Engineer: The target is ATP synthase subunit delta from Candidatus Egerieicola.

Target sequence: MTPTAVNYAEALYELKIPLTAVQTAEEIFSGNPQLQKALENPVVSQGEKDALIPRIFPKESVNLLRVLCSHSCIRLLSQVRQAYEDLIRQKNQVLRATLTCVTPPDGATQARLTEFIRKKHHANEVELDIVQDSSLVGGFILSCGDSIYDWSLSGRIQRMKQTLTRR

Starting minibinder: GDEEIYIIIIELLELMQEAKEEIRKADGEEAEFYRLILEMLLEDVRQLIEILKERRAKRRRKRRKQ

Folding the sequences together gives this model.
Amino acid sequence: MTPTAVNYAEALYELKIPLTAVQTAEEIFSGNPQLQKALENPVVSQGEKDALIPRIFPKESVNLLRVLCSHSCIRLLSQVRQAYEDLIRQKNQVLRATLTCVTPPDGATQARLTEFIRKKHHANEVELDIVQDSSLVGGFILSCGDSIYDWSLSGRIQRMKQTLTRR
Amino acid sequence: GDEEIYIIIIELLELMQEAKEEIRKADGEEAEFYRLILEMLLEDVRQLIEILKERRAKRRRKRRKQ
């Protein structure tokens, strides 16, 4: 897998392009030698390629194909599809969680949190990100999937300030 | 100042009491999760207490040197 193909796959992921669109585009390209010749031929202008691509390929793949042609990288389409499949497989197997806290917990506590998250969300693996944020003043916020466990003092600090008046 | 640290400790103790209540209501894995929450909140309290101890020790040294 070339670094260029991996970079395109990462861009596709950030743009949320459907994997099926990339797979279909690769199948169309690989199955049609005349299309390969046309899109790889430098004598064919980018304007001509840009006009042809939307007529043939899935809408969601059009920008990818135009960019690949303009950078003379259309021959990498198979590698880009493979890298994107691998990236999506990797992301789907790992649940990302974020612990925002003032003081990071020790490794044993992190492992116990990770195991709870893994069981609760039925994940194969959990990637726990620790974010230090002193503005919480105390406590922590655990974010995983759609769940948020807010045990922070942030909102309670304002209530505490009201309680402190007159003392 | 020290007054704000005391208030933050009190609020953390209230959060810890909430975690203790959840431990009583939960079973198995959920109870263990709330025990983790309790442990993490306790560490925050411990750190604040150490800050107060350091501030008190610094004030004692300053008074003796004056």

Analyst: Every structure and binding outcome here is computed, not measured.

Engineer: Does predicted binding rise after the binder edits I8T+E22L?

Analyst: No, it stays about flat, so the starting design remains the incumbent. In the first helix, Thr8 largely gives up isoleucine's contact with target Val137, while Leu22 settles against target Trp151. The hydrophobic loss and gain may cancel.

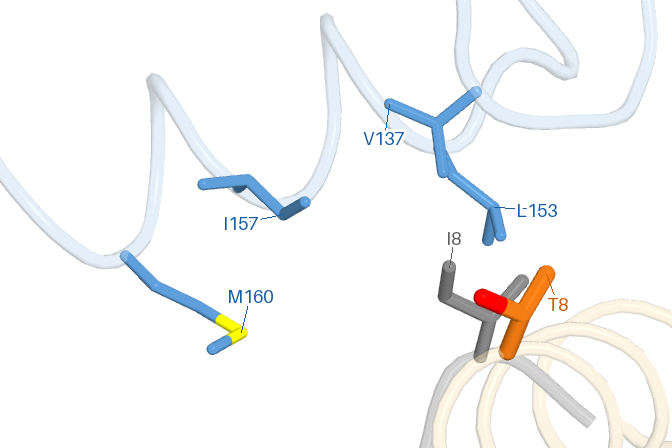
I8T near target Val137 and Leu153, with the old side chain gray, the new one orange and target residues blue. These views use one predicted model apiece and draw its polar contacts as dashes; the discussion ignores those that don't recur across predictions.

Engineer: Does E11R+F33V leave modelled binding unchanged?

Analyst: No, predicted binding falls sharply. Phe33, in the binder's second helix, lies against target Leu113, Phe116, Leu142 and Tyr149. Valine reaches only Phe116, probably leaving that hydrophobic patch underfilled. Binder Arg11 also loses target Met160, so the blame may be shared.

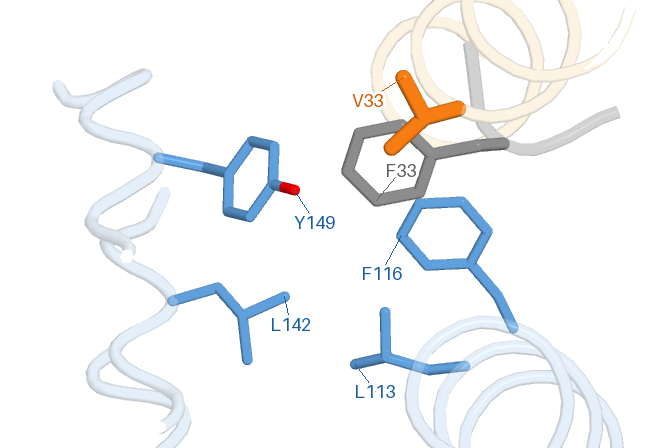
F33V with target Leu113, Phe116, Leu142 and Tyr149.

Engineer: Is the E11M+F33Y design expected to be a better binder than the incumbent?

Analyst: No, it is predicted to be poorer. Binder Met11 trades target Met160 for Ile157. Tyr33 keeps an aromatic ring but loses target Leu142, perhaps because its hydroxyl suits those nonpolar surroundings poorly.

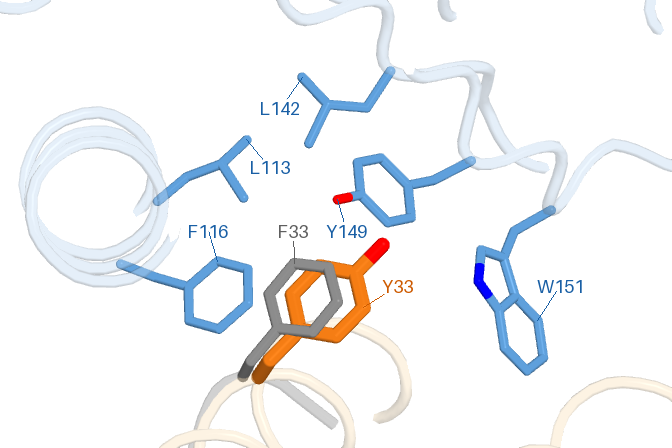
F33Y with target Leu113, Phe116, Leu142 and Tyr149.

Engineer: Assume E29D+I37L is introduced. Is binding predicted to drop?

Analyst: No, it is predicted to stay about level, and the incumbent stands. The shorter Asp29 still touches target Lys119 but loses the salt bridge. Binder Leu37 meets target Phe140 and Trp151 just as isoleucine does, suggesting a conservative swap.

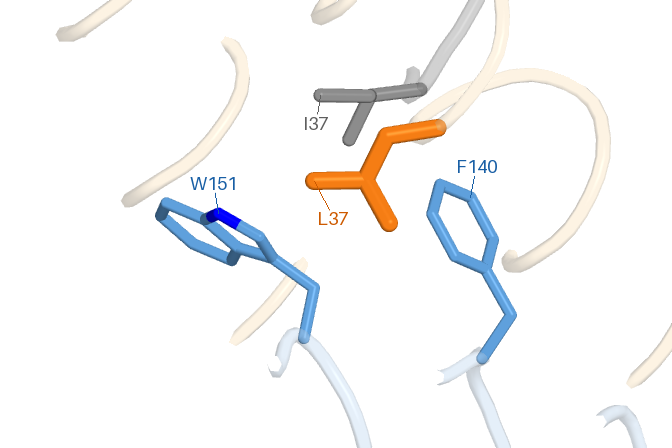
I37L with target Phe140 and Trp151.

Engineer: Does E14Y+L15Y+A19S+L36Y cost us any predicted binding?

Analyst: Yes, the predicted loss is large. In the incumbent, Leu15 and Ala19 rest on target Trp151, and Leu36 on target Arg112 and Leu113. Bulky tyrosines might crowd these sites, but the design cannot be placed reliably, so its contacts offer no explanation.

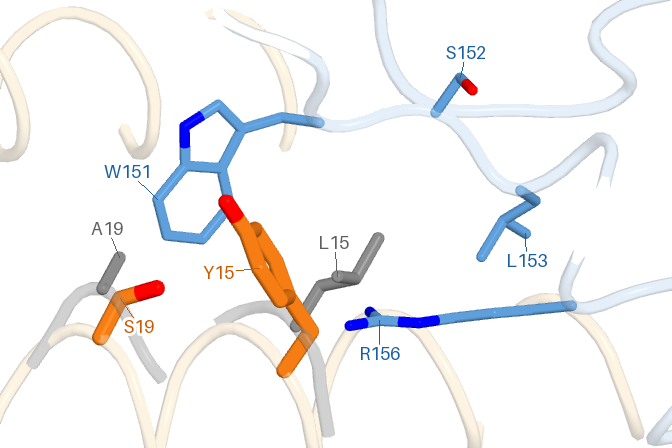
L15Y+A19S laid onto the incumbent's pose, near target Trp151, Leu153 and Arg156.

Engineer: Is E11D+I37Y expected to bind less well than the incumbent?

Analyst: Yes, weaker binding is predicted. Binder Tyr37 adds a hydrogen bond to the backbone of target Trp151, but binder Leu15, Glu18 and Ala19 lose their hold on that tryptophan. The larger ring may displace the first helix. Asp11 also falls short of target Met160.

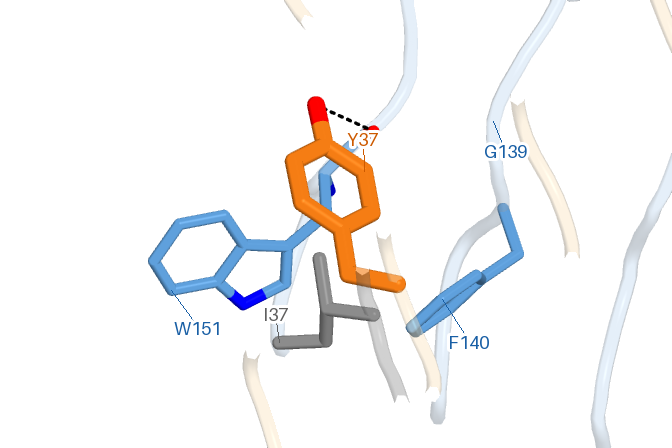
I37Y with target Gly139, Phe140 and Trp151.

Engineer: Does computed binding rise after E22I+F33L?

Analyst: No, it is predicted to fall. Binder Ile22 gains contact with target Trp151, but Leu33 loses target Leu113 and Leu142, and binder Glu30 no longer pairs with target Lys120. Leucine is hydrophobic, yet seems to lack the reach of phenylalanine's ring.

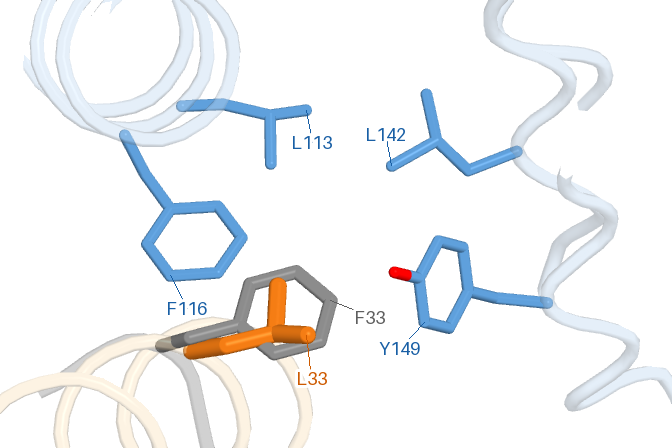
F33L with target Leu113, Phe116, Leu142 and Tyr149.

Engineer: Does E18M+A19V+F33Y+L36V leave predicted binding unchanged?

Analyst: No, modelled binding drops steeply. Neutral Met18 cannot keep the salt bridge to target Arg156 and also leaves Trp151. Binder Tyr33 hydrogen-bonds to that tryptophan but loses target Leu142 and Tyr149. Both valines keep their predecessors' partners, though no edit's effect is isolated.

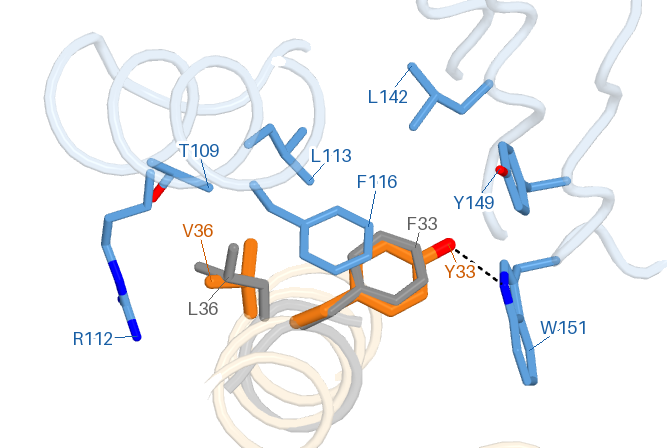
F33Y+L36V with target Arg112, Leu113, Phe116 and Trp151.

Engineer: Is I7L+E14S+L15V+F33I modelled as a better binder than the incumbent?

Analyst: No, it is a poorer one by prediction. Binder Ser14 gains a hydrogen bond to target Arg156, but Leu7 leaves target Leu164, Val15 keeps only target Trp151, and Ile33 only target Phe116. The lost packing probably outweighs the new bond.

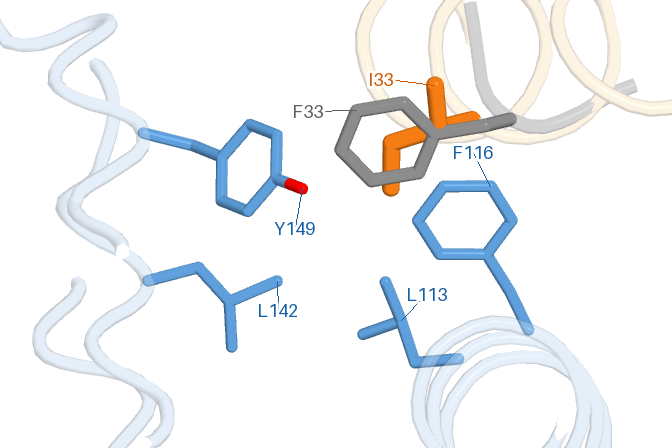
F33I with target Leu113, Phe116, Leu142 and Tyr149.

Engineer: Suppose I8M+L15M+E18A+F33P is introduced. Is binding predicted to drop?

Analyst: Yes, greatly, and no trustworthy arrangement of the complex emerges. Proline removes the binder's Phe33 ring and may break the helix, while Ala18 cannot pair with target Arg156. Those are inferences from chemistry alone.

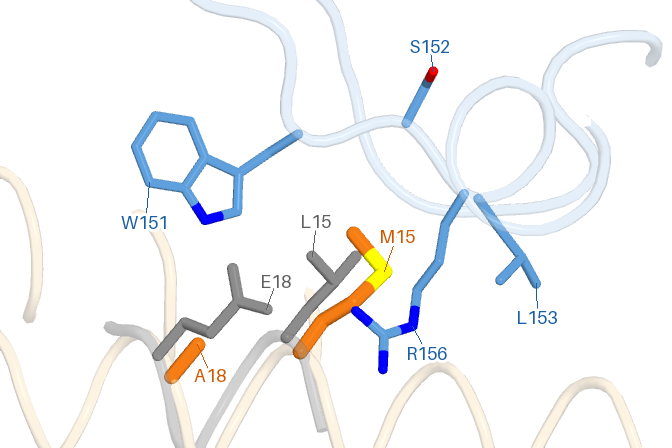
L15M+E18A laid onto the incumbent's pose, near target Trp151, Leu153 and Arg156.

Engineer: Does L15I+Y34N cost us anything?

Analyst: Yes, much of the predicted binding is lost. The incumbent's Leu15 and Tyr34 both lean on target Trp151. Isoleucine's different branching and asparagine's small polar side chain may cover it poorly, but the placement is too uncertain to tell.

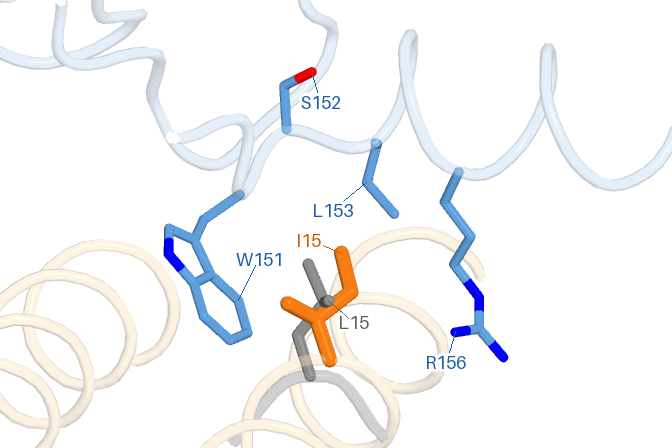
L15I laid onto the incumbent's pose, near target Trp151, Leu153 and Arg156.

Engineer: Is E29L+L36I expected to bind less well than the incumbent?

Analyst: No, better binding is predicted, and this design becomes the incumbent. Binder Leu29 gives up the salt bridge to target Lys119 and lies against Phe116, Lys119 and Lys120. Lysine's long hydrocarbon stem can plausibly serve as hydrophobic surface. Binder Ile36 keeps target Arg112 and Leu113, and either edit may contribute.

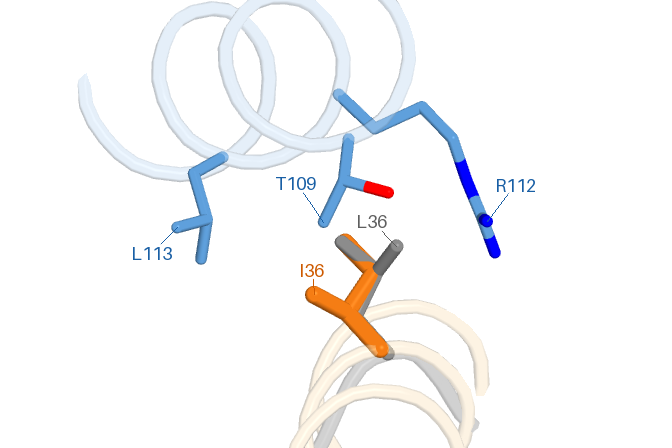
L36I with target Thr109, Arg112 and Leu113.

Engineer: Does modelled binding rise after E11V+E32D?

Analyst: No, predicted binding falls. In this incumbent, Glu11 forms a salt bridge with target Arg156, and Glu32 with target Arg112. Val11 offers nonpolar contact with target Leu153, Arg156 and Met160 instead, while the shorter Asp32 finds no steady partner. The lost charge pairs may matter, as may the lost hydrogen bond from binder Asp44 to target Thr103.

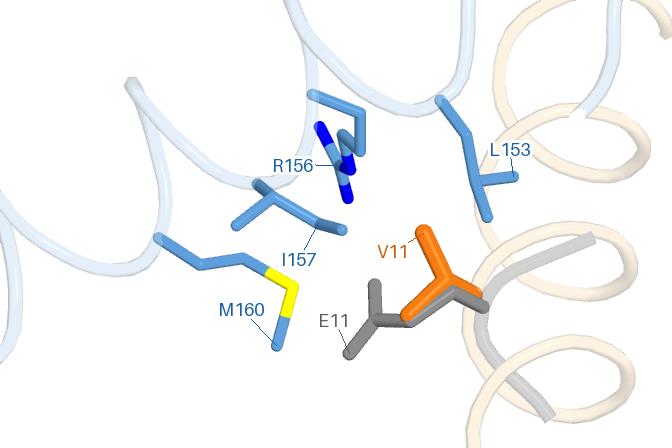
E11V with target Leu153, Arg156 and Met160.

Engineer: Does F33Y+L41F leave predicted binding unchanged?

Analyst: No, computed binding is far weaker. Binder Tyr33 again loses target Leu142. Phe41 presses against target Gly139, Phe140 and Trp151, where leucine only grazes the surface. The hydroxyl, crowding from the added ring, or both could be responsible.

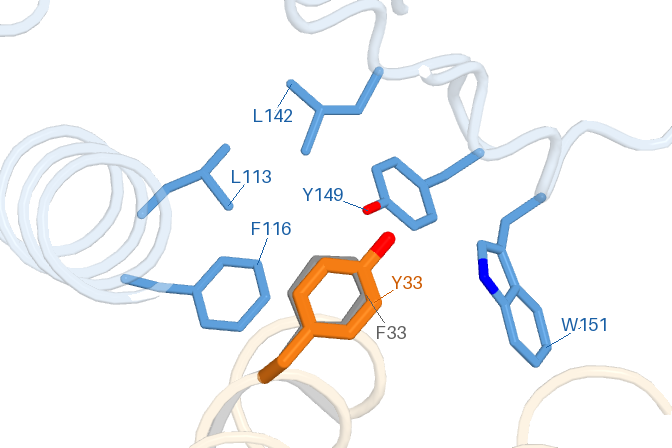
F33Y with target Phe116, Leu142, Tyr149 and Trp151.

Engineer: Is E22R+E43Q expected to be a better binder than the incumbent?

Analyst: Yes, it is predicted to be better, and both edits carry forward. Each glutamate only brushes the target. Arg22 now rests on target Trp151, while Gln43 touches target Pro105 and hydrogen-bonds to Asp106 and Thr109. Arginine often suits aromatic faces, and an amide can donate bonds to an aspartate that glutamate would repel. These gains apparently outweigh lost salt bridges from binder Glu30 and Glu39.

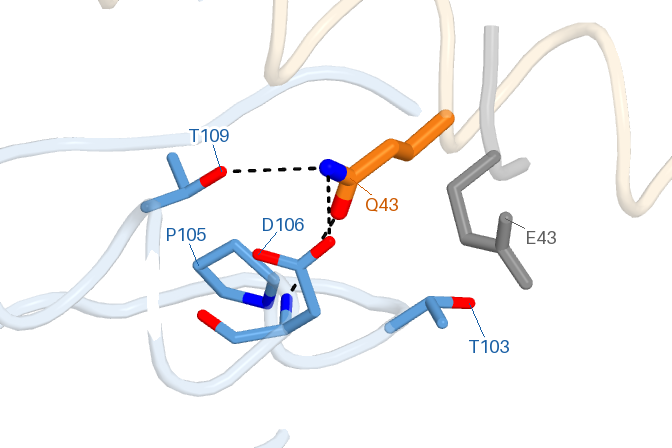
E43Q with target Thr103, Pro105, Asp106 and Thr109.

Engineer: Assume E11G+I37A+L41F+L48N is introduced. Is binding predicted to drop?

Analyst: No, it is predicted to rise, making this the incumbent. Binder Ala37 keeps target Phe140 but releases Trp151. Binder Phe41 extends leucine's contact with target Phe140 to Gly139 and Trp151, and binder Phe33 now reaches both aromatic residues too. Alanine may make room for the rings, though no edit is isolated. Gly11 loses the salt bridge to target Arg156, which binder Glu18 picks up, and position 48 has no steady target contact either way.

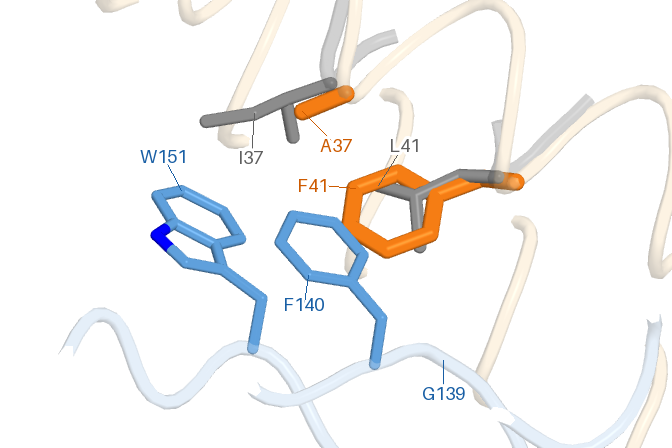
I37A+L41F with target Gly139, Phe140 and Trp151.

Engineer: Does E18P+F41G cost us any computed binding?

Analyst: Yes, a large loss is predicted. Binder Gly41 abandons the ring's contacts with target Gly139, Phe140 and Trp151, and binder Pro18 loses the salt bridge to target Arg156. Both edits may also destabilize their helices.

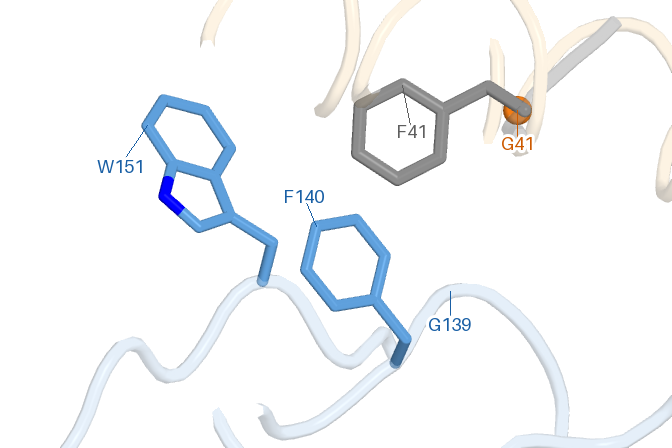
F41G with target Gly139, Phe140 and Trp151.

Engineer: Which design is best overall?

Analyst: The one carrying E11G+E22R+E29L+L36I+I37A+L41F+E43Q+L48N. It is predicted to bind far better than the start, with a confidently modelled interface.

Final sequence: GDEEIYIIIIGLLELMQEAKERIRKADGLEAEFYRIALEMFLQDVRQNIEILKERRAKRRRKRRKQ

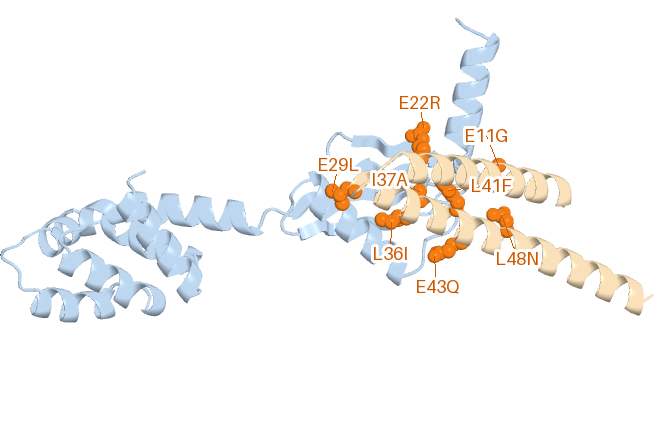
The final complex, with the target pale blue, the binder pale orange and side chains that differ from the start as orange spheres.

Engineer: What does this target want from a binder?

Analyst: The predictions favor hydrophobic cover over target Phe116, Phe140, Tyr149 and Trp151. The binder supplies it with phenylalanines at 33 and 41 and a small residue at 37 between them, supported by Leu15, Tyr34 and Met40. Aliphatic side chains at 29 and 36 extend that cover along the target helix bearing Leu113 and Lys119.

Around the edge, they favor binder Arg22 against target Trp151, binder Gln43 bonding to target Asp106 and Thr109, and glutamates at binder positions 18 and 32 facing target Arg156 and Arg112.

They disfavor replacing binder Phe33 or Leu15, placing tyrosine at 37, stripping the ring from 41, or putting proline in either helix. Each of those edits comes with others, so the warning is firmest for Phe33, where designs with many different replacements are all predicted to bind worse.